# Mutating a nanobody against a Geosporobacter phosphohydrolase

The target is a phosphohydrolase from Geosporobacter.

Target sequence: MSIPSRKAALEMLLEAGQRNPGPWVEHSLNVAKAAEAIAKAYTKLDAEKAYILGCLHDIGRREGKTKLRHIIDGYDYLMKKGCTECARICLTHSFLLKDVEEALAENDCTDAETAFIQDFITKINYDDYDHLIQLCDGLALPSSLCIIEKRLVQNAIKKGVNELSVHKWKKELELKTYFEEQIGQSIYRLLPEFADSIYQ

Starting nanobody, numbered sequentially along the chain: QVQLQESGGGLVQPGGSLRLSCAASGSTSSIYAMGWYRQAPGKQREQVATIGRFGTTDYADSVKGRFTISRDNAKNTVYLQMNSLKPEDTAVYYCNAGSKVDGLPETESWGQGTQVTVSS

Modelled complex:
């Protein structure tokens, strides 16, 4: 029960979207789609699990909060459901450098909650699923998938940058290269939406 | 190890109120969620209300708007305020706590149960 079934995960996402409608729901489905596609090509990963982790990574937005707090609310929700591996991803997907300061969103967590997040990501050793969702989060617009270079520029324009941004971008591009080495091809060949994003 | 002590059950008339309490002791720092479940005779145990370590709450549809779960972190106690009680709420109510220690499987602890009876 550390991860729910695919059907249960989609039902949870649907309920969350009814509770707090917004572009984050379609974004979550796009992350799930990208994660599934990469995991199908990288056969050491479970594609069903990858889909489910992507589907639920932003579930904390069901609480109506859109800033940093969504990661702690998602953790809290999924721990209550016994979905402990999904709850982990809620905390890890935003922190490629294991530093809470890399987030560009306003920190609307308490000091104690921030310390909890930092302690959690400091102690944990990221595995391929943590890295997969970190990468796929960078491949998803609300309405579609896109190449990571476009997503990074769009995020910089929308949210600005901080002193960790370039380090985070380097790490994200390293994750792309890592998974491409494992699968023996560009991740952009896995789904037509990546090529289609060039015309948007 | 987490031990759970329940109180507050009893007999109440329809439309009345009760407040259940569940005090946790032992390794309480590992608790990530607490909640209330109930089981009527011949039925499966069902979730009533849960509260996470960071305050998110969830309720069964049948109790939304009538029941409120809350937590007192200083006392390691959760409460279930039960208002507008109906005969259908008659059941044994169980407190539950989920715990997670780094590197170990998650565990659950259950209280002994407290009877709530709603009848005229």
């Amino acid at each position: 029960m550390s991860i729910p079934s695919r059907k249960a995960a989609l039902e949870m996402l649907l309920e969350a979207g009814q509770r707090n409608p917004g572009p984050w729901v379609e974004h979550s489905l796009n992350v799930a789609k990208a994660a599934e596609a990469i995991a199908k090509a990288y056969t050491k990963l479970d594609a069903e699990k990858a889909y489910i982790l992507g589907c639920l990574h932003d579930i904390g937005r069901r609480e109506g909060k859109t800033k940093l707090r969504h990661i702690i609310d998602g953790y809290d929700y999924l721990m209550k459901k016994g979905c402990t591996e999904c709850a982990r991803i809620c905390l890890t997907h935003s922190f490629l450098l294991k530093d809470v300061e890399e987030a560009l969103a306003e920190n609307d967590c308490t000091d104690a909650e921030t310390a909890f997040i930092q302690d959690f990501i400091t102690k944990i050793n990221y595995d391929d699923y943590d890295h997969l969702i970190q990468l796929c989060d960078g491949l998803a617009l609300p309405s579609s998938l896109c190449i990571i270079e476009k997503r990074l520029v769009q995020n910089a324009i929308k949210k600005g940058v901080n002193e960790l941004s370039v380090h985070k971008w380097k790490k994200e591009l390293e994750l792309k290269t890592y998974f491409e080495e494992q699968i023996g091809q560009s991740i952009y060949r896995l789904l037509p939406e990546f090529a289609d994003s060039i015309y948007q | 190890q987490v031990q759970l002590q329940e109180s507050g059950g009893g007999l109440v008339q329809p439309g009345g109120s009760l407040r259940l309490s569940c005090a946790a002791s032992g390794s309480t720092s590992s608790i990530y969620a607490m909640g209330w479940y109930r089981q009527a005779p011949g039925k499966q145990r069902e979730q009533v209300a849960t509260i996470g370590r960071f305050g998110t709450t969830d309720y069964a549809d049948s109790v939304k708007g009538r029941f409120t779960i809350s937590r007192d972190n200083a006392k390691n106690t959760v409460y279930l305020q039960m208002n507008s009680l109906k005969p259908e709420d008659t059941a044994v109510y169980y407190c539950n706590a989920g715990s997670k220690v780094d590197g170990l499987p998650e565990t659950e602890s259950w209280g002994q149960g407290t009877q709530v009876t709603v009848s005229s």

All structures and binding outcomes here are computed predictions, not laboratory measurements.

## Trial 1: F54L

The nanobody's Phe54, in CDR2, rests against the target's Ile72, Tyr75, Asp76, Glu113 and Phe116, and its backbone hydrogen-bonds to Asp76. What does F54L do?

Predicted binding is far weaker, so the starting design stays. The model cannot place the variant reliably. Leucine is also hydrophobic, but it probably cannot cover this helical patch as a broad, flat ring does.

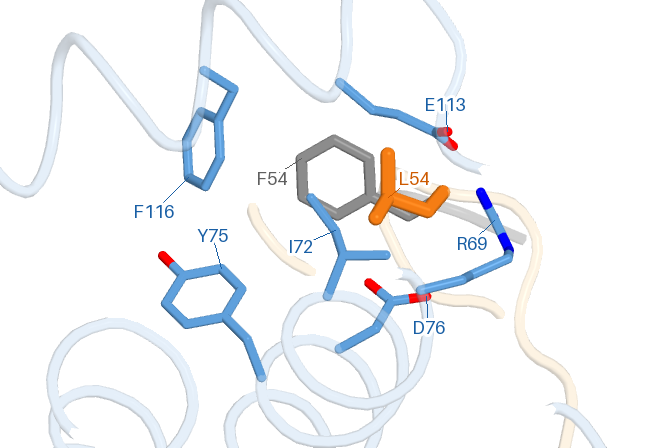
F54L overlaid on the earlier pose, with the old side chain gray, the new one orange, and target residues including Ile72, Tyr75 and Phe116 blue. Throughout, dashed lines are the polar contacts of just the one model drawn; some don't hold up in repeat predictions, and the text doesn't count them.

## Trial 2: R53A

Arg53 in CDR2 leans on the target's Phe116 and makes a backbone hydrogen bond to Asp76. How does R53A fare?

It is predicted to improve binding and becomes the best design so far. Ala53 keeps the backbone bond but loses Phe116. The contacts do not explain the gain, though arginine's charge or flexibility may be a cost here.

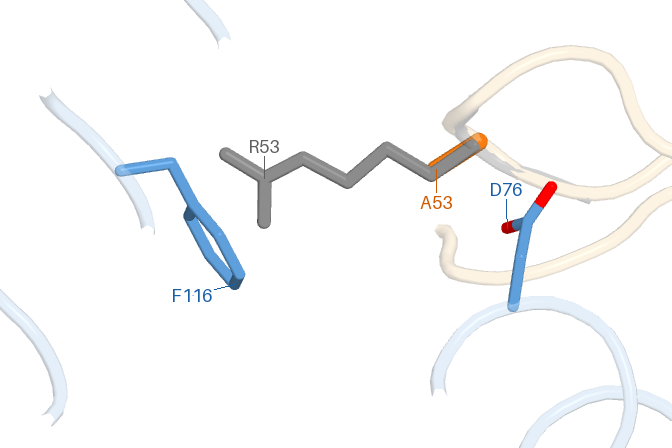
R53A beside the target's Asp76 and Phe116.

## Trial 3: E106D

In CDR3, Glu106 lies against the target's Thr84. What follows when E106D shortens this acidic side chain?

Predicted binding is essentially unchanged, and the mutation is not kept. Asp106 only grazes Thr84, which suggests that glutamate's contact contributes little.

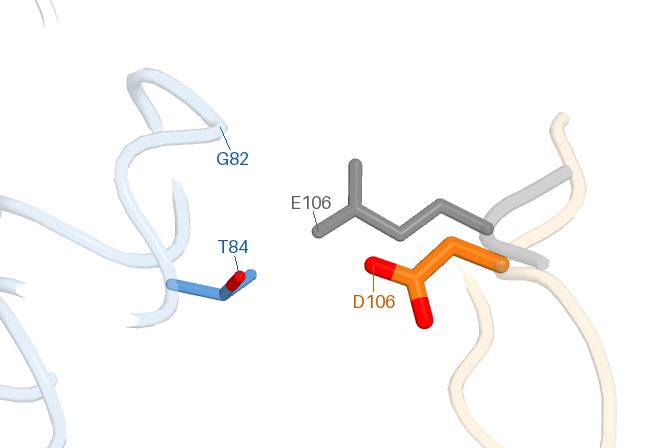
E106D with the target's Gly82 and Thr84.

## Trial 4: E106I

What if E106I replaces the same glutamate, still against the target's Thr84, with a hydrophobic residue?

This variant is expected to be a stronger binder and is carried forward. Ile106 only brushes the target's Gly82 and Thr84, while the nanobody's Lys100 settles back against the target's Met79. Removing a charge from beside these uncharged residues may help.

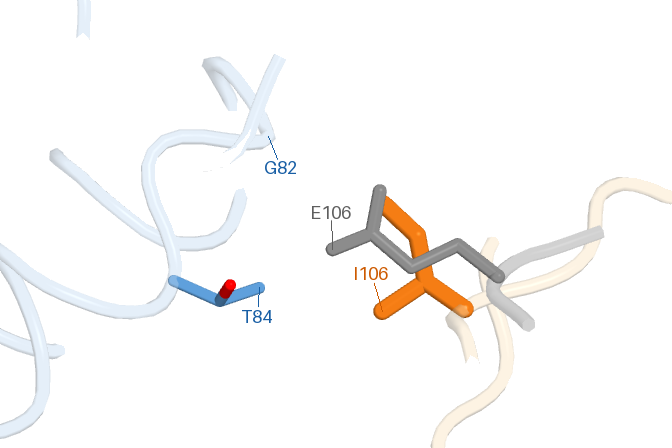
E106I with the target's Gly82 and Thr84.

## Trial 5: T50V + T57Q + I106L

In CDR2, Thr50 skims the target's Lys80, and Thr57 skims Arg19, Arg62 and Lys80. In CDR3, Ile106 brushes Gly82 and Thr84. What is the effect of T50V + T57Q + I106L?

The combination outperforms the best design so far in silico and replaces it. Val50 now packs against Lys80, and Leu106 against Gly82 and Thr84, while Gln57 stays in faint contact with Arg19 and Lys80. Closer nonpolar packing is a plausible cause, but no single mutation can be credited.

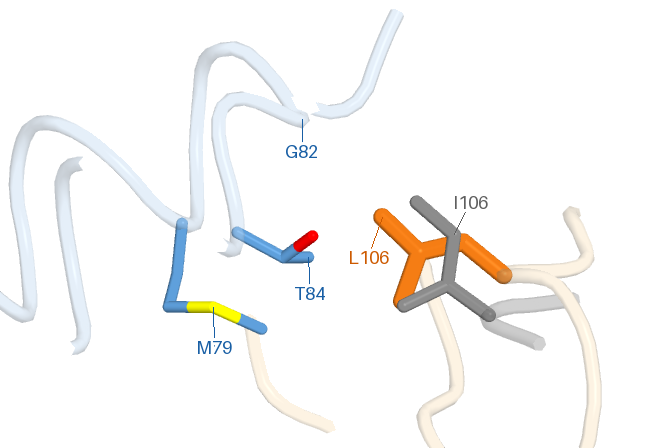
I106L with the target's Met79, Gly82 and Thr84.

## Trial 6: A53E

The nanobody's Ala53 meets the target through a backbone hydrogen bond to Asp76. How does adding a negative charge with A53E turn out?

It is predicted to stabilize the complex, so Glu53 is kept. The backbone bond remains and no new contact appears to explain the gain. The progression from arginine to alanine to glutamate hints at a longer-range preference for negative charge.

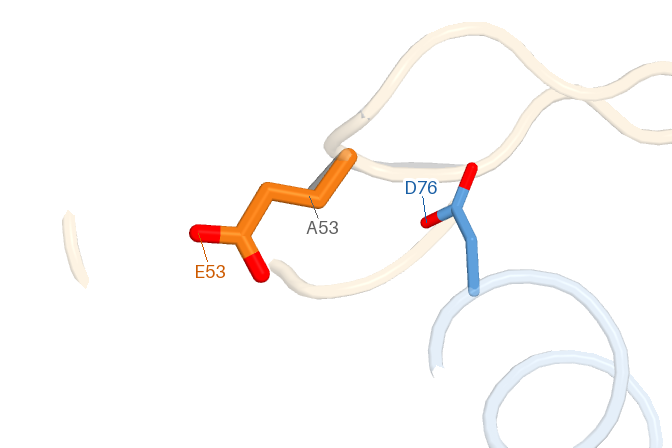
A53E beside the target's Asp76.

## Trial 7: G55L

Gly55 in CDR2 also hydrogen-bonds to the target's Asp76 through its backbone. What happens with G55L?

The variant performs about equally in silico, and glycine stays. Leu55 keeps the bond and adds no contact, so its side chain probably points away from the target.

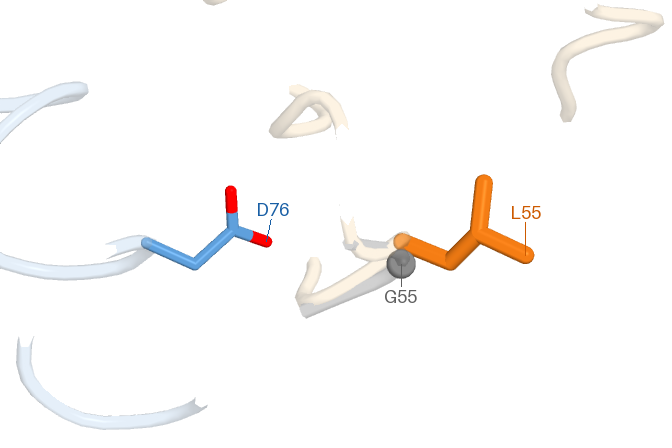
G55L beside the target's Asp76.

## Trial 8: L106Y

In the best design so far, Leu106 of CDR3 sits against the target's Thr84. What does the aromatic ring of L106Y bring?

It is predicted to impair binding and is dropped. Tyr106 finds no lasting contact with the target. A medium-sized aliphatic side chain seems to fit this spot better than a long, rigid one.

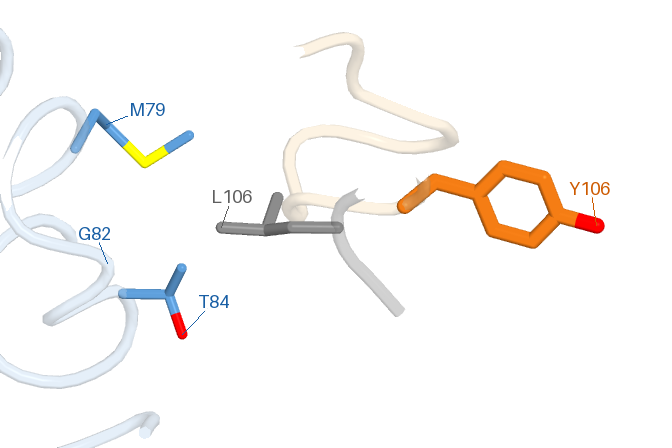
L106Y with the target's Met79, Gly82 and Thr84.

## Trial 9: Y32Q + F54P + D58T

Tyr32 in CDR1 rests on the target's Met79. In CDR2, Phe54 covers the patch around Tyr75 and Phe116 and bonds to Asp76, while Asp58 forms salt bridges with Arg62 and Lys80 and contacts Tyr77. How does Y32Q + F54P + D58T compare?

It is expected to be a much weaker binder and is discarded. No dependable pose emerges. Losing the Phe54 ring could be enough, given trial 1, and proline also lacks a backbone NH. The separate effects of the mutations remain unknown.

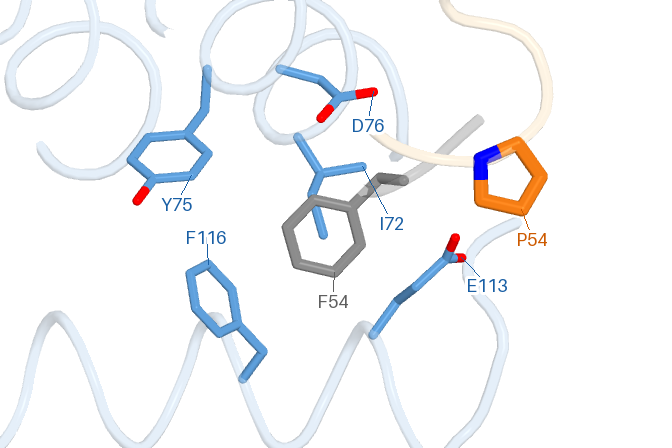
F54P overlaid on the earlier pose, with target residues including Tyr75, Asp76 and Phe116.

## Trial 10: T56S

Thr56 in CDR2 hydrogen-bonds to the target's Asp76 and Lys80 through both backbone and side chain, and packs against Glu63, Asp73 and Asp76. What comes of removing its methyl group with T56S?

The variant underperforms in silico, so threonine stays. Ser56 preserves the hydrogen bonds but no longer packs against Glu63 or Asp73. The methyl group likely fills space that serine leaves empty.

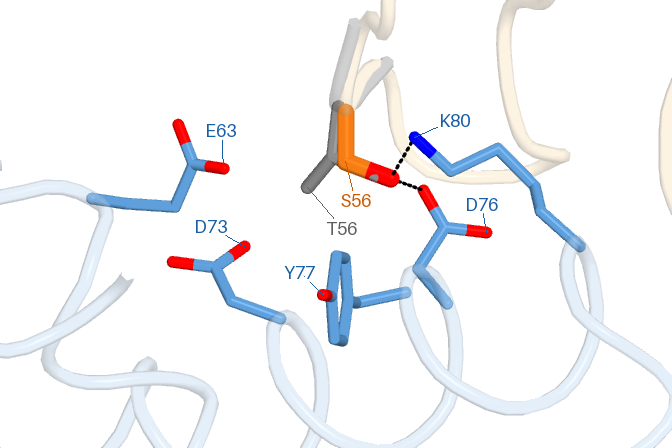
T56S among the target's Glu63, Asp73, Asp76, Tyr77 and Lys80.

## Trial 11: G52S

Gly52 in CDR2 lightly touches the target's Asp76 and Lys80. What does G52S do to the complex?

It is predicted to destabilize it greatly and is not kept. Ser52 hydrogen-bonds to Asp76 and presses on Lys80, and the nanobody's Asp58 gains a salt bridge to the target's Lys81. However, the pose shifts: Glu53 and Phe54 lose their backbone bonds to Asp76, and Phe54 leaves Glu113. Even a small side chain appears to push the loop out of place.

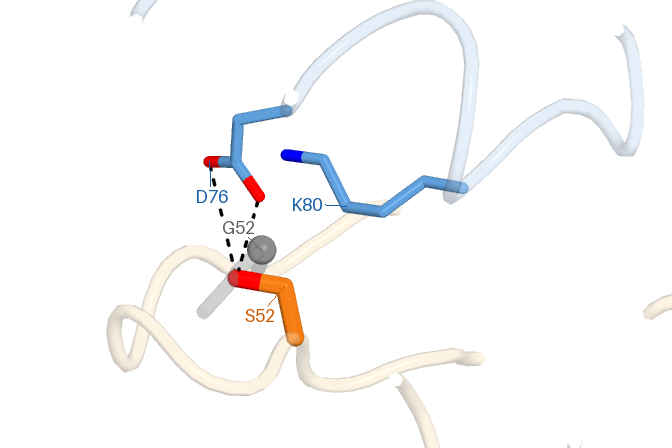
G52S with the target's Asp76 and Lys80.

## Trial 12: Y32E + T56P + D58S

The nanobody's Tyr32 contacts the target's Met79, Thr56 hydrogen-bonds to Asp76 and Lys80, and Asp58 pairs with Arg62 and Lys80. Where does Y32E + T56P + D58S lead?

Predicted binding is much weaker, and the set is dropped. The nanobody docks differently, with neither Pro56 nor Ser58 holding the target. Glu32 lands against the target's Phe116 and the like-charged Asp119. Losing CDR2's polar anchors probably contributes, though no mutation is tested alone.

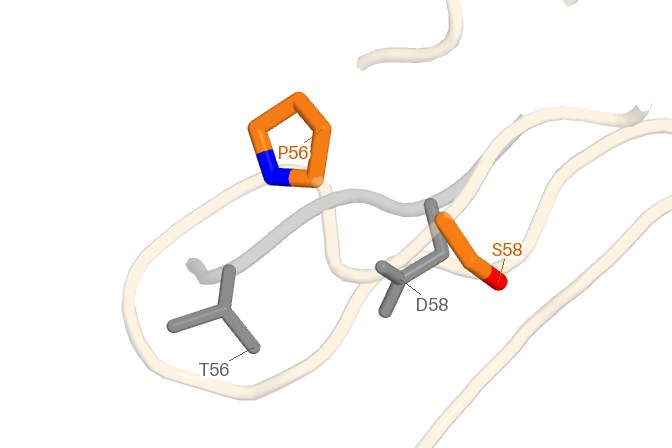
T56P + D58S, with the earlier nanobody overlaid on the variant's pose.

## Trial 13: G52W

The nanobody's Gly52 lies just within reach of the target's Asp76 and Lys80. How does G52W fare?

It is predicted to impair binding severely, so glycine remains. The model finds no trustworthy placement. Together with the serine result, this suggests there is no room for a side chain here.

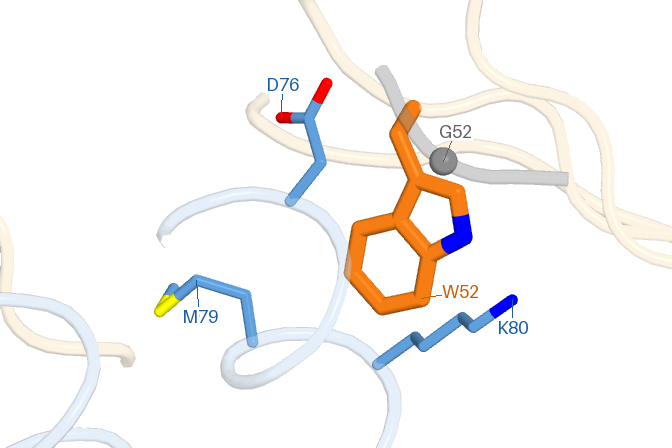
G52W with the target's Asp76, Met79 and Lys80.

## Trial 14: I51L

Ile51 in CDR2 has only a glancing contact with the target's Lys80. What is the effect of I51L?

Predicted binding holds about level, and the mutation is not adopted. Leu51 makes the same faint contact, so this position probably serves the nanobody's fold more than the interface.

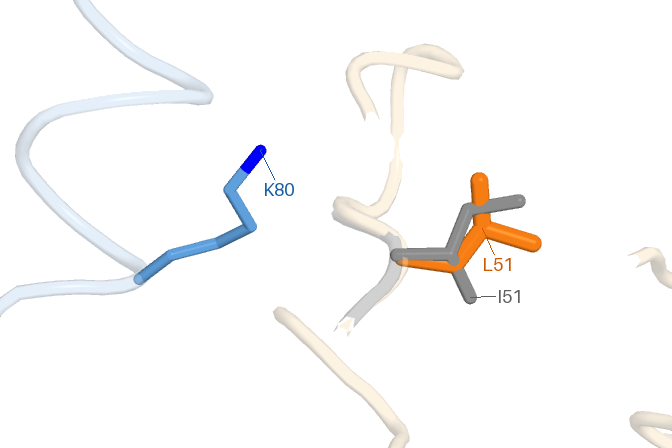
I51L near the target's Lys80.

## Trial 15: V50S

Val50 in CDR2 packs against the target's Lys80. What happens when V50S makes it small and polar?

The variant is expected to bind about as well, and valine stays. Ser50 merely skims Lys80, while the nanobody's Asp58 gains a salt bridge to the target's Arg19. The changes may offset each other, or the valine contact may matter little.

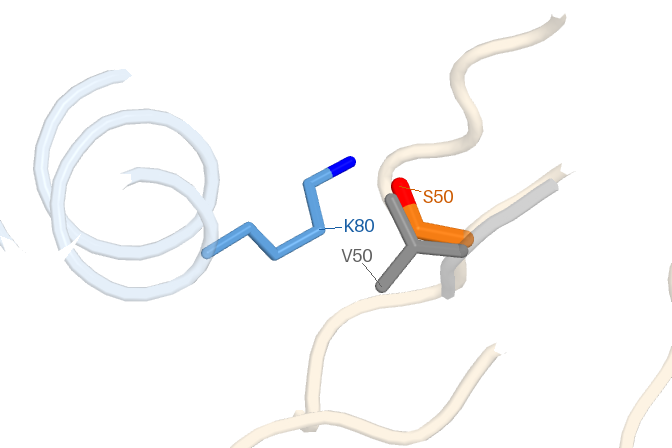
V50S near the target's Lys80.

## What this target wants from a binder

The best design overall comes from trial 6 and carries T50V + R53E + T57Q + E106L relative to the start. Its predicted binding is far stronger than the starting design's, and its interface is modelled with confidence.

Final nanobody: QVQLQESGGGLVQPGGSLRLSCAASGSTSSIYAMGWYRQAPGKQREQVAVIGEFGTQDYADSVKGRFTISRDNAKNTVYLQMNSLKPEDTAVYYCNAGSKVDGLPLTESWGQGTQVTVSS

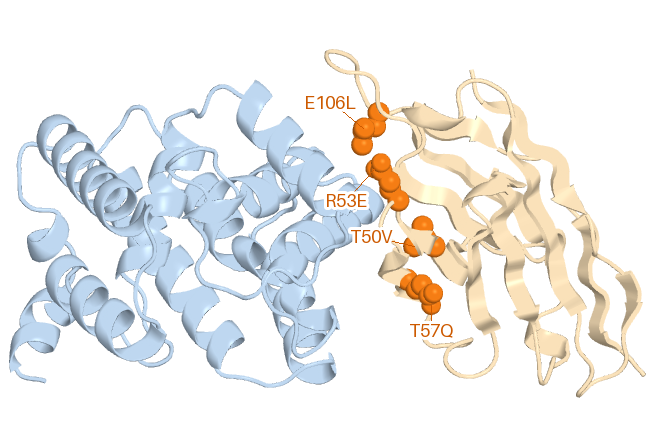
The final complex, with the target pale blue, the nanobody pale orange and the side chains that differ from the start as orange spheres.

The predictions favor an interface carried by CDR2, whose backbone from residues 53 to 56 hydrogen-bonds to the target's Asp76. That loop does best with glycine at 52, phenylalanine at 54 over the target's Ile72, Tyr75 and Phe116, and threonine at 56 for both hydrogen bonding and packing. Asp58 complements the target's Arg62 and Lys80, and Tyr32 covers Met79, though neither nanobody residue is tested alone.

At the edges, the predictions favor glutamate over alanine or arginine at nanobody position 53, and a medium-sized aliphatic residue at 106, beside the target's Thr84. Positions 50, 51 and 55 tolerate the substitutions tried. The changes to avoid are adding a side chain at 52, removing the ring at 54, losing the methyl group at 56 and placing tyrosine at 106.